# Designing an antibody Fv against a Campylobacter acyl-CoA thioester hydrolase

Target, a YbgC/YbaW-family acyl-CoA thioester hydrolase: MKIFYYEFIVGEDAIDVNHHANNAHYVIWMQEAANAHSNAVGDLIETNLAQNRTWMVRRHEIDYLGQLFLGDKVRVKTWTQPEKRSCSKRFYEFSKDGAPVASAVTTYVFYDLARGRPIAIPPEIAKLYED

Starting Fv, numbered sequentially along each chain: VH: QVELVQSGAEVKKPGESLKISCKGSGYTFTSNPVGWVRQAPGKGLEWMGEINIDTSYIEYSPSFQGQVTISADKSISTAYLQWSSLKASDTAMYYCARYGLFGNFLLYWGQGTLVTVSS VL: DIALTQPASVSGSPGQSITISCTGTSSDVGELPEVSWYQQHPGKAPKLMIYEDSERPSGVSNRFSGSKSGNTASLTISGLQAEDEADYYCSSEDSSGTYDVFGGGTKLTVL

Folding the sequences together gives this model.
């Protein structure tokens, strides 16, 4: 399983009226980390769309363990695990100064846009996320 | 609250045309494909084909390719199964069913339409 | 192309567990694609009992469980009750992933 690290600094766009990171903004950071990993291994959105295929999000699950504030430097450890023929789970571990602040899971489904149904993850795509 | 309501039972003669309907309610009709399933009297279930309402993509089982026409009208949330010339062997119960969201399984089923074709 | 083979009938007594098998037959497929199970009482539309090999829809009793190993899927009904008497169909995709396929059906009798 190929592990990827994504880093960011908490900006003003992420801060809520309570002066800490908006819990909904974690979904944006998860998407950014997932996209960075996919791009790095060559699983490109444009290539999939040219073939009428896409990754669809079925579910996000987030556990909030600590708070993030403006200017915090955050590291995201992320990796994927195929679960079934058409499904893959993506795991995320958010940390600040080595301490956990959140963990999350996204369930992705590989999907045929013309048929409107899940299809098997192609072996050539699945292989990109292996060591 | 999701419902698929099918048109009523039909008694037909060989050679006649027929179009039966399946009206969806309680969900966005274009969000999920609809499948058609045949069950001859005393027999098992047979998948006939499907339509993706959003894209108008249609897939037929090889056993039914050229035997029936699947179509839909988005504006009235209705899918159709149609014969141009019925045969006695078309006597069966016909179900429409909706696929689960992002799934390959038939989650909600219509009540069925009995089609009887006899001389 | 996959044909799904089920036993024609199975029977059990109230309170027992029974298992219905569904076996794929294809020269080119090692593992059966995701399997669904449907229950049909006489005169009624089928009802989804299991999807994606082992998942239960909301409102389906945990007495129903599904499993799959290689080319064989199984539906197990524990604590058998009279209302479980019905026909049961497995379903999957053919080897190309293009067509849905039903098994021939299994009549469950509760004695």
């Amino acid at each position: 399983m190929k592990i990827f690290y994504y880093e960011f600094i908490v900006g003003e766009d992420a801060i809520d009226v309570n002066h800490h990171a908006n819990n909904a903004h974690y979904v944006i950071w998860m998407q950014e980390a997932a996209n960075a990993h996919s791009n790095a291994v060559g699983d490109l959105i444009e290539t999939n769309l040219a073939q009428n295929r896409t990754w669809m999000v079925r579910r996000h699950e987030i556990d909030y363990l600590g708070q993030l504030f403006l200017g915090d430097k955050v590291r995201v450890k992320t990796w994927t695990q195929p679960e079934k023929r058409s499904c893959s789970k993506r795991f995320y571990e958010f940390s600040k100064d080595g301490a956990p602040v959140a963990s999350a899971v996204t369930t992705y489904v590989f999907y045929d846009l013309a048929r409107g149904r899940p299809i098997a993850i192609p072996p050539e795509i699945a292989k990109l996320y292996e060591d | 609250q999701v419902e698929l309501v099918q048109s009523g039972a039909e008694v037909k003669k060989p050679g006649e045309s027929l179009k039966i309907s399946c009206k969806g309610s309680g969900y966005t009709f274009t969000s999920n494909p609809v499948g058609w399933v045949r069950q001859a009297p005393g027999k098992g279930l047979e998948w006939m084909g499907e339509i993706n309402i959003d894209t108008s993509y249609i897939e037929y089982s090889p056993s039914f390719q050229g035997q029936v026409t699947i179509s839909a009208d988005k504006s009235i949330s209705t899918a159709y199964l149609q014969w141009s010339s019925l045969k006695a062997s078309d006597t069966a119960m016909y179900y429409c069913a909706r696929y689960g969201l992002f799934g390959n399984f038939l989650l909600y089923w219509g009540q069925g339409t009995l089609v009887t074709v006899s001389s | 192309d996959i044909a799904l083979t089920q036993p024609a009938s199975v029977s059990g007594s109230p309170g027992q567990s029974i298992t219905i098998s569904c076996t794929g037959t294809s020269s080119d497929v090692g593992e059966l694609p995701e399997v669904s199970w449907y229950q049909q009482h006489p005169g009624k539309a089928p009802k989804l009992m299991i999807y994606e090999d082992s998942e239960r829809p909301s409102g389906v009793s945990n007495r129903f469980s599904g499993s799959k190993s290689g080319n064989t899927a199984s539906l197990t009904i524990s604590g058998l009750q009279a209302e479980d008497e019905a026909d049961y169909y497995c379903s999957s995709e053919d080897s190309s992933g293009t067509y849905d396929v039903f098994g021939g059906g299994t009549k469950l009798t509760v004695l």

All structures and binding changes here are computed predictions, unconfirmed by measurement.

## Step 1: heavy-chain Y57->R

Problem: If we introduce heavy-chain Y57->R, should the binder improve?

Solution: No, expect no meaningful change. Both side chains at this CDR-H2 position rest against target A114 and R115, suggesting that arginine's long stem can stand in for the ring. The starting design remains the baseline.

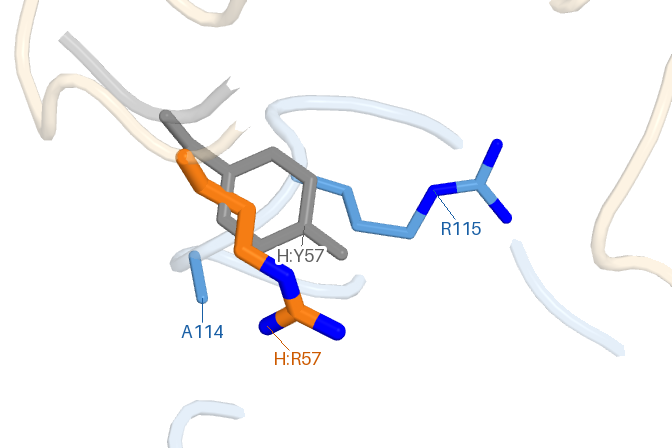
Heavy-chain Y57->R beside target A114 and R115, with the old side chain gray, the new one orange and target residues blue. Each close-up shows one of several predicted models, with close polar atoms joined by dashes; the text counts only contacts that most of the models share.

## Step 2: heavy-chain N52->W

Problem: What would you expect from heavy-chain N52->W?

Solution: Expect much weaker binding. In CDR-H2, N52 hydrogen-bonds to the backbone of target A114 and R115. Tryptophan probably cannot fit or reproduce those bonds, though the variant cannot be placed reliably on the target. N52 stays.

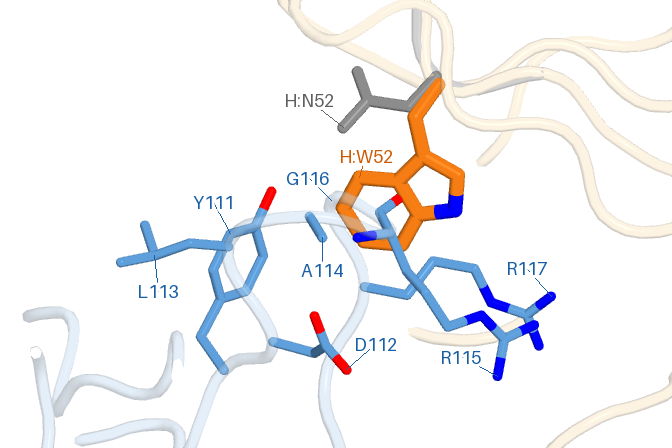
Heavy-chain N52->W, overlaid on the baseline pose, with target Y111 through R117.

## Step 3: heavy-chain E50->S

Problem: What happens to binding with heavy-chain E50->S?

Solution: It likely stays put. This CDR-H2 replacement removes salt bridges to target R115 and R117, but heavy-chain E59 picks up R115, which may compensate. The baseline keeps E50.

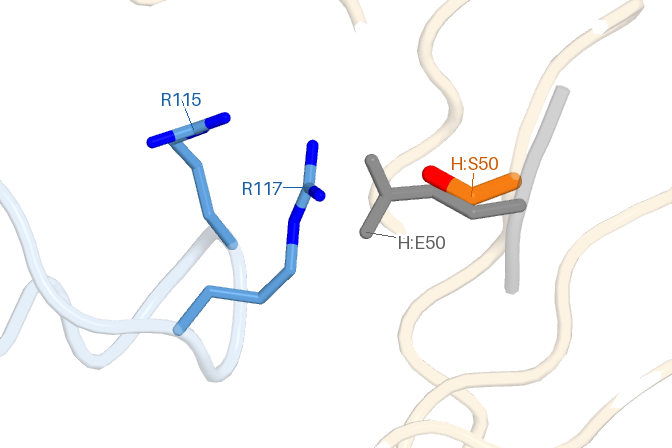
Heavy-chain E50->S with target R115 and R117.

## Step 4: light-chain P33->A

Problem: Is light-chain P33->A likely to harm binding?

Solution: No, it is likely neutral. The CDR-L1 proline only grazes target R85, whereas alanine sits against it. Light-chain E34 loses its salt bridge to that arginine, perhaps cancelling any gain. Proline stays.

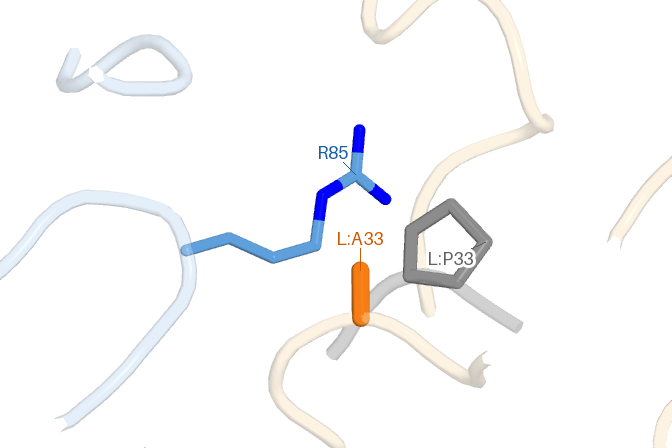
Light-chain P33->A with target R85.

## Step 5: heavy-chain L106->F

Problem: Does heavy-chain L106->F leave binding better or worse than the baseline?

Solution: Better, by prediction, so this becomes the baseline. Neither residue makes lasting target contact, so the effect may come from reshaping CDR-H3. Heavy-chain F102 now lies against target R58 and V109, giving up its contact with Y111 and its backbone hydrogen bond to R58.

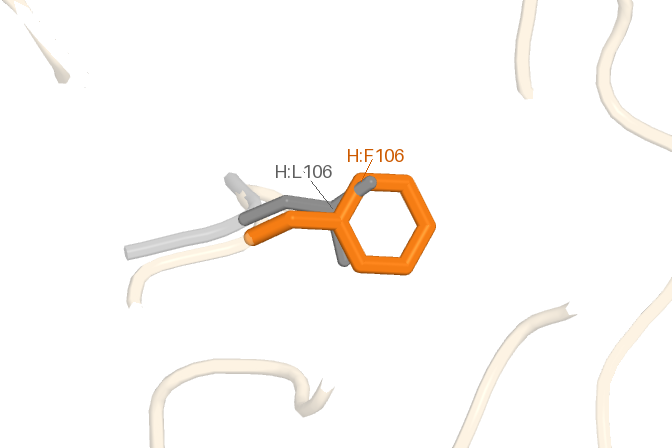
Heavy-chain L106->F, with no target residue near enough to draw.

## Step 6: light-chain E34->D

Problem: Would light-chain E34->D help or hurt the interaction?

Solution: Neither, the prediction suggests. In CDR-L1, glutamate forms a salt bridge with target R85 and a hydrogen bond to its backbone, while the shorter aspartate merely brushes target K84. Those bonds apparently add little net benefit. E34 stays.

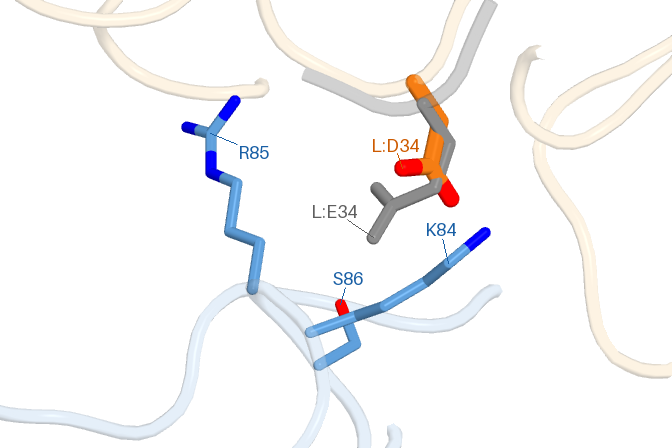
Light-chain E34->D with target K84, R85 and S86.

## Step 7: light-chain P33->W

Problem: Should we expect light-chain P33->W to improve the binder?

Solution: No, expect little change. In the current baseline, proline leans on target R85; tryptophan does too and also reaches target A120. Together with the alanine result, this suggests a position tolerant of size. Proline is retained.

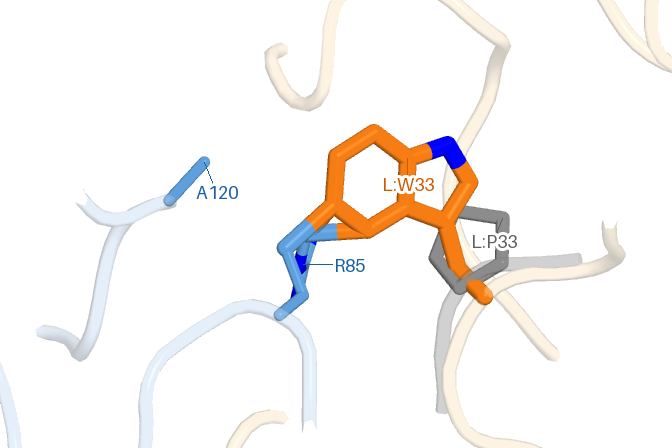
Light-chain P33->W with target R85 and A120.

## Step 8: light-chain D100->S

Problem: What would you expect if light-chain D100->S were applied?

Solution: Expect roughly unchanged binding. Serine gives up this CDR-L3 position's salt bridge to target R117, whose other partners may make it redundant. The baseline keeps D100.

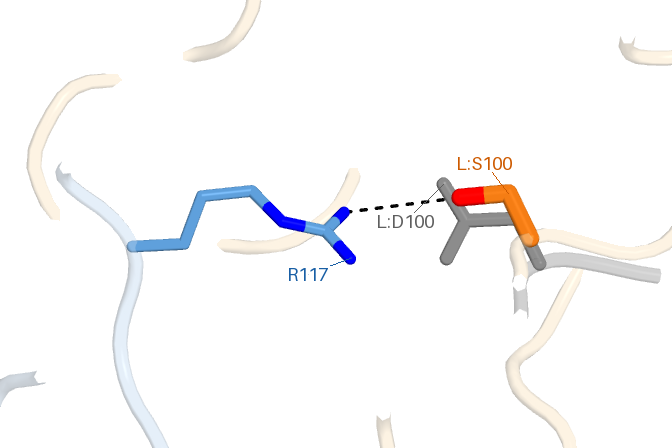
Light-chain D100->S with target R117.

## Step 9: light-chain E52->D

Problem: What happens to binding in the light-chain E52->D variant?

Solution: It likely holds steady. The shorter CDR-L2 acid preserves the salt bridge to target R58 and the backbone hydrogen bond to target K84. A new salt bridge from light-chain D53 to that lysine brings no evident gain. E52 stays.

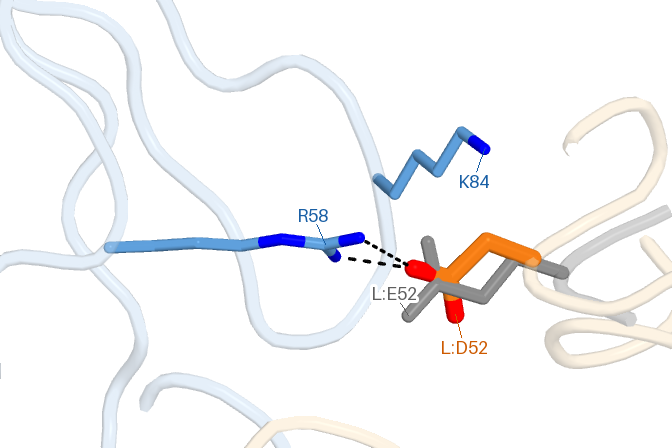
Light-chain E52->D with target R58 and K84.

## Step 10: heavy-chain P33->A

Problem: Is heavy-chain P33->A likely to be harmful?

Solution: No, it is likely beneficial, and it joins the baseline. The CDR-H1 proline touches target G116, whereas alanine rests on target R117, and heavy-chain S31 gains a hydrogen bond to the G116 backbone. A smaller, less constrained residue may let the loop settle better, despite lost light-chain bonds to target K84 and R85.

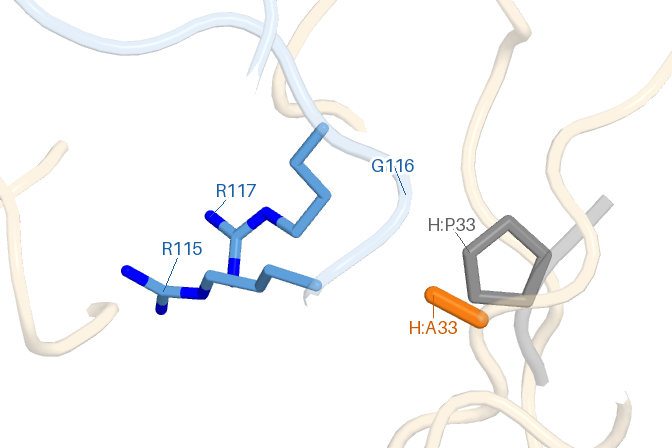
Heavy-chain P33->A with target R115, G116 and R117.

## Step 11: light-chain E93->L

Problem: Is binding better or worse than the baseline with light-chain E93->L?

Solution: It is predicted to be better, and the replacement is carried forward. This CDR-L3 position loses its salt bridge to target R85, and leucine only skims R85 and R117. However, light-chain E34 regains its bridge to R85, and light-chain E52 its backbone bond to target K84. Removing one of several clustered acids may let the others pair more favorably.

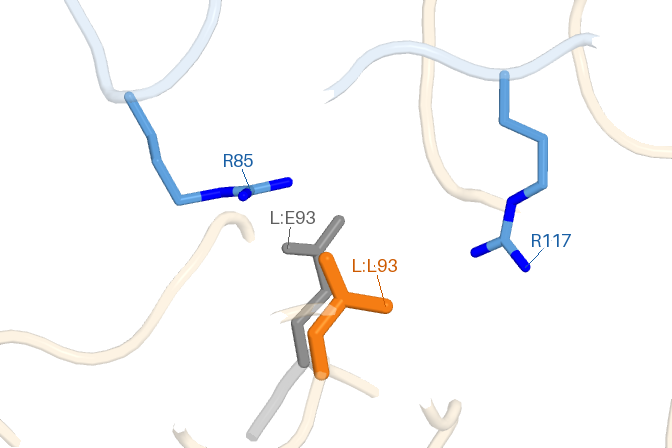
Light-chain E93->L with target R85 and R117.

## Step 12: heavy-chain F29->N

Problem: Would heavy-chain F29->N help or hurt?

Solution: Neither is expected. This CDR-H1 position has no persistent target contact before or after. Elsewhere, a hydrogen bond to target G116 returns while one to target R115 disappears, possibly an even trade. F29 stays.

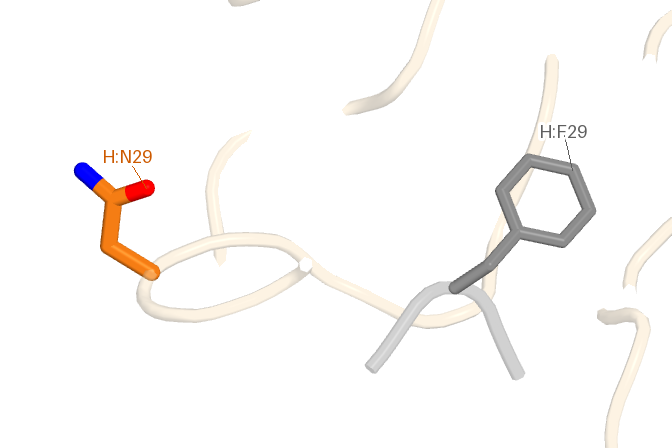
Heavy-chain F29->N, with the old binder overlaid on the new pose and no target residue near enough to draw.

## Step 13: heavy-chain G103->L

Problem: If we introduce heavy-chain G103->L, should binding improve?

Solution: No, expect a decline. The CDR-H3 glycine hardly meets target P118. Leucine reaches target R58, but neighboring heavy-chain F102 loses target V57 and V109, suggesting that the added bulk displaces the ring or alters the turn. G103 stays.

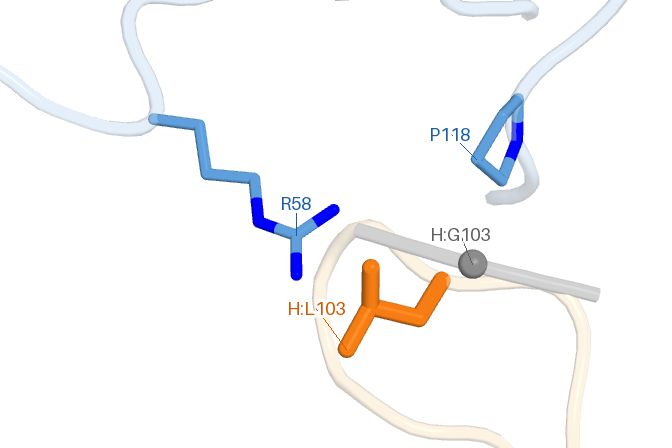
Heavy-chain G103->L with target R58 and P118.

## Step 14: heavy-chain Y99->A

Problem: What would you expect from heavy-chain Y99->A?

Solution: Expect far weaker binding. The CDR-H3 tyrosine lies against target R117 and hydrogen-bonds to it; alanine does neither. Heavy-chain A33, E50 and T55 also lose contacts, so the ring probably helps seat this whole target segment. Y99 stays.

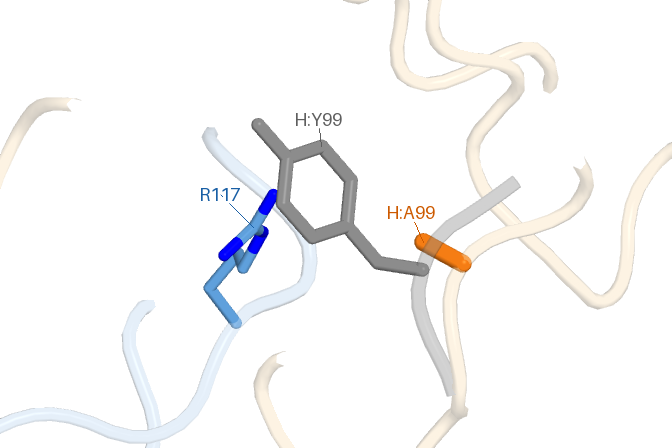
Heavy-chain Y99->A with target R117.

## The final design and what the target wants

The best design combines heavy-chain L106->F, heavy-chain P33->A and light-chain E93->L. It is predicted to bind far better than the start, with a confidently modelled interface.

Final sequence: VH: QVELVQSGAEVKKPGESLKISCKGSGYTFTSNAVGWVRQAPGKGLEWMGEINIDTSYIEYSPSFQGQVTISADKSISTAYLQWSSLKASDTAMYYCARYGLFGNFFLYWGQGTLVTVSS VL: DIALTQPASVSGSPGQSITISCTGTSSDVGELPEVSWYQQHPGKAPKLMIYEDSERPSGVSNRFSGSKSGNTASLTISGLQAEDEADYYCSSLDSSGTYDVFGGGTKLTVL

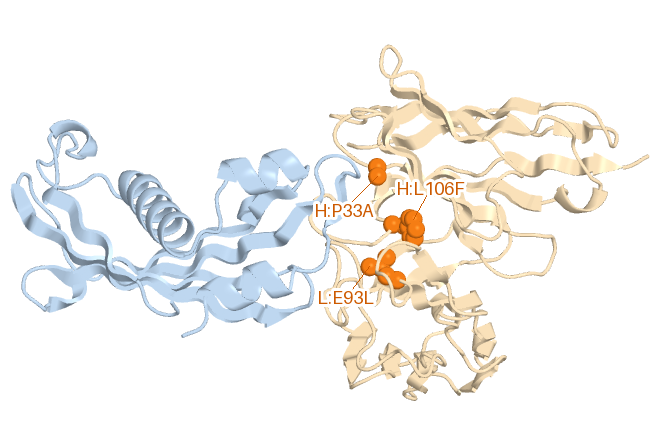
The final complex, with the target pale blue, the binder pale orange and side chains that differ from the start as orange spheres.

The predictions favor a close hold on target A114 through P118. Heavy-chain position 52 suits a compact asparagine that bonds to the target backbone, position 99 a tyrosine against target R117, and position 33 a small alanine beside that arginine. Heavy-chain F102 adds an aromatic contact with target M56, V57, R58 and V109, apparently supported by glycine at heavy-chain 103 and phenylalanine at 106.

Although the site is rich in positive charge, individual salt bridges appear dispensable, and light-chain 93 favors leucine over glutamate. Avoid bulk at heavy-chain 52 or 103, avoid stripping the ring from heavy-chain Y99, and do not assume that an extra contact means stronger predicted binding.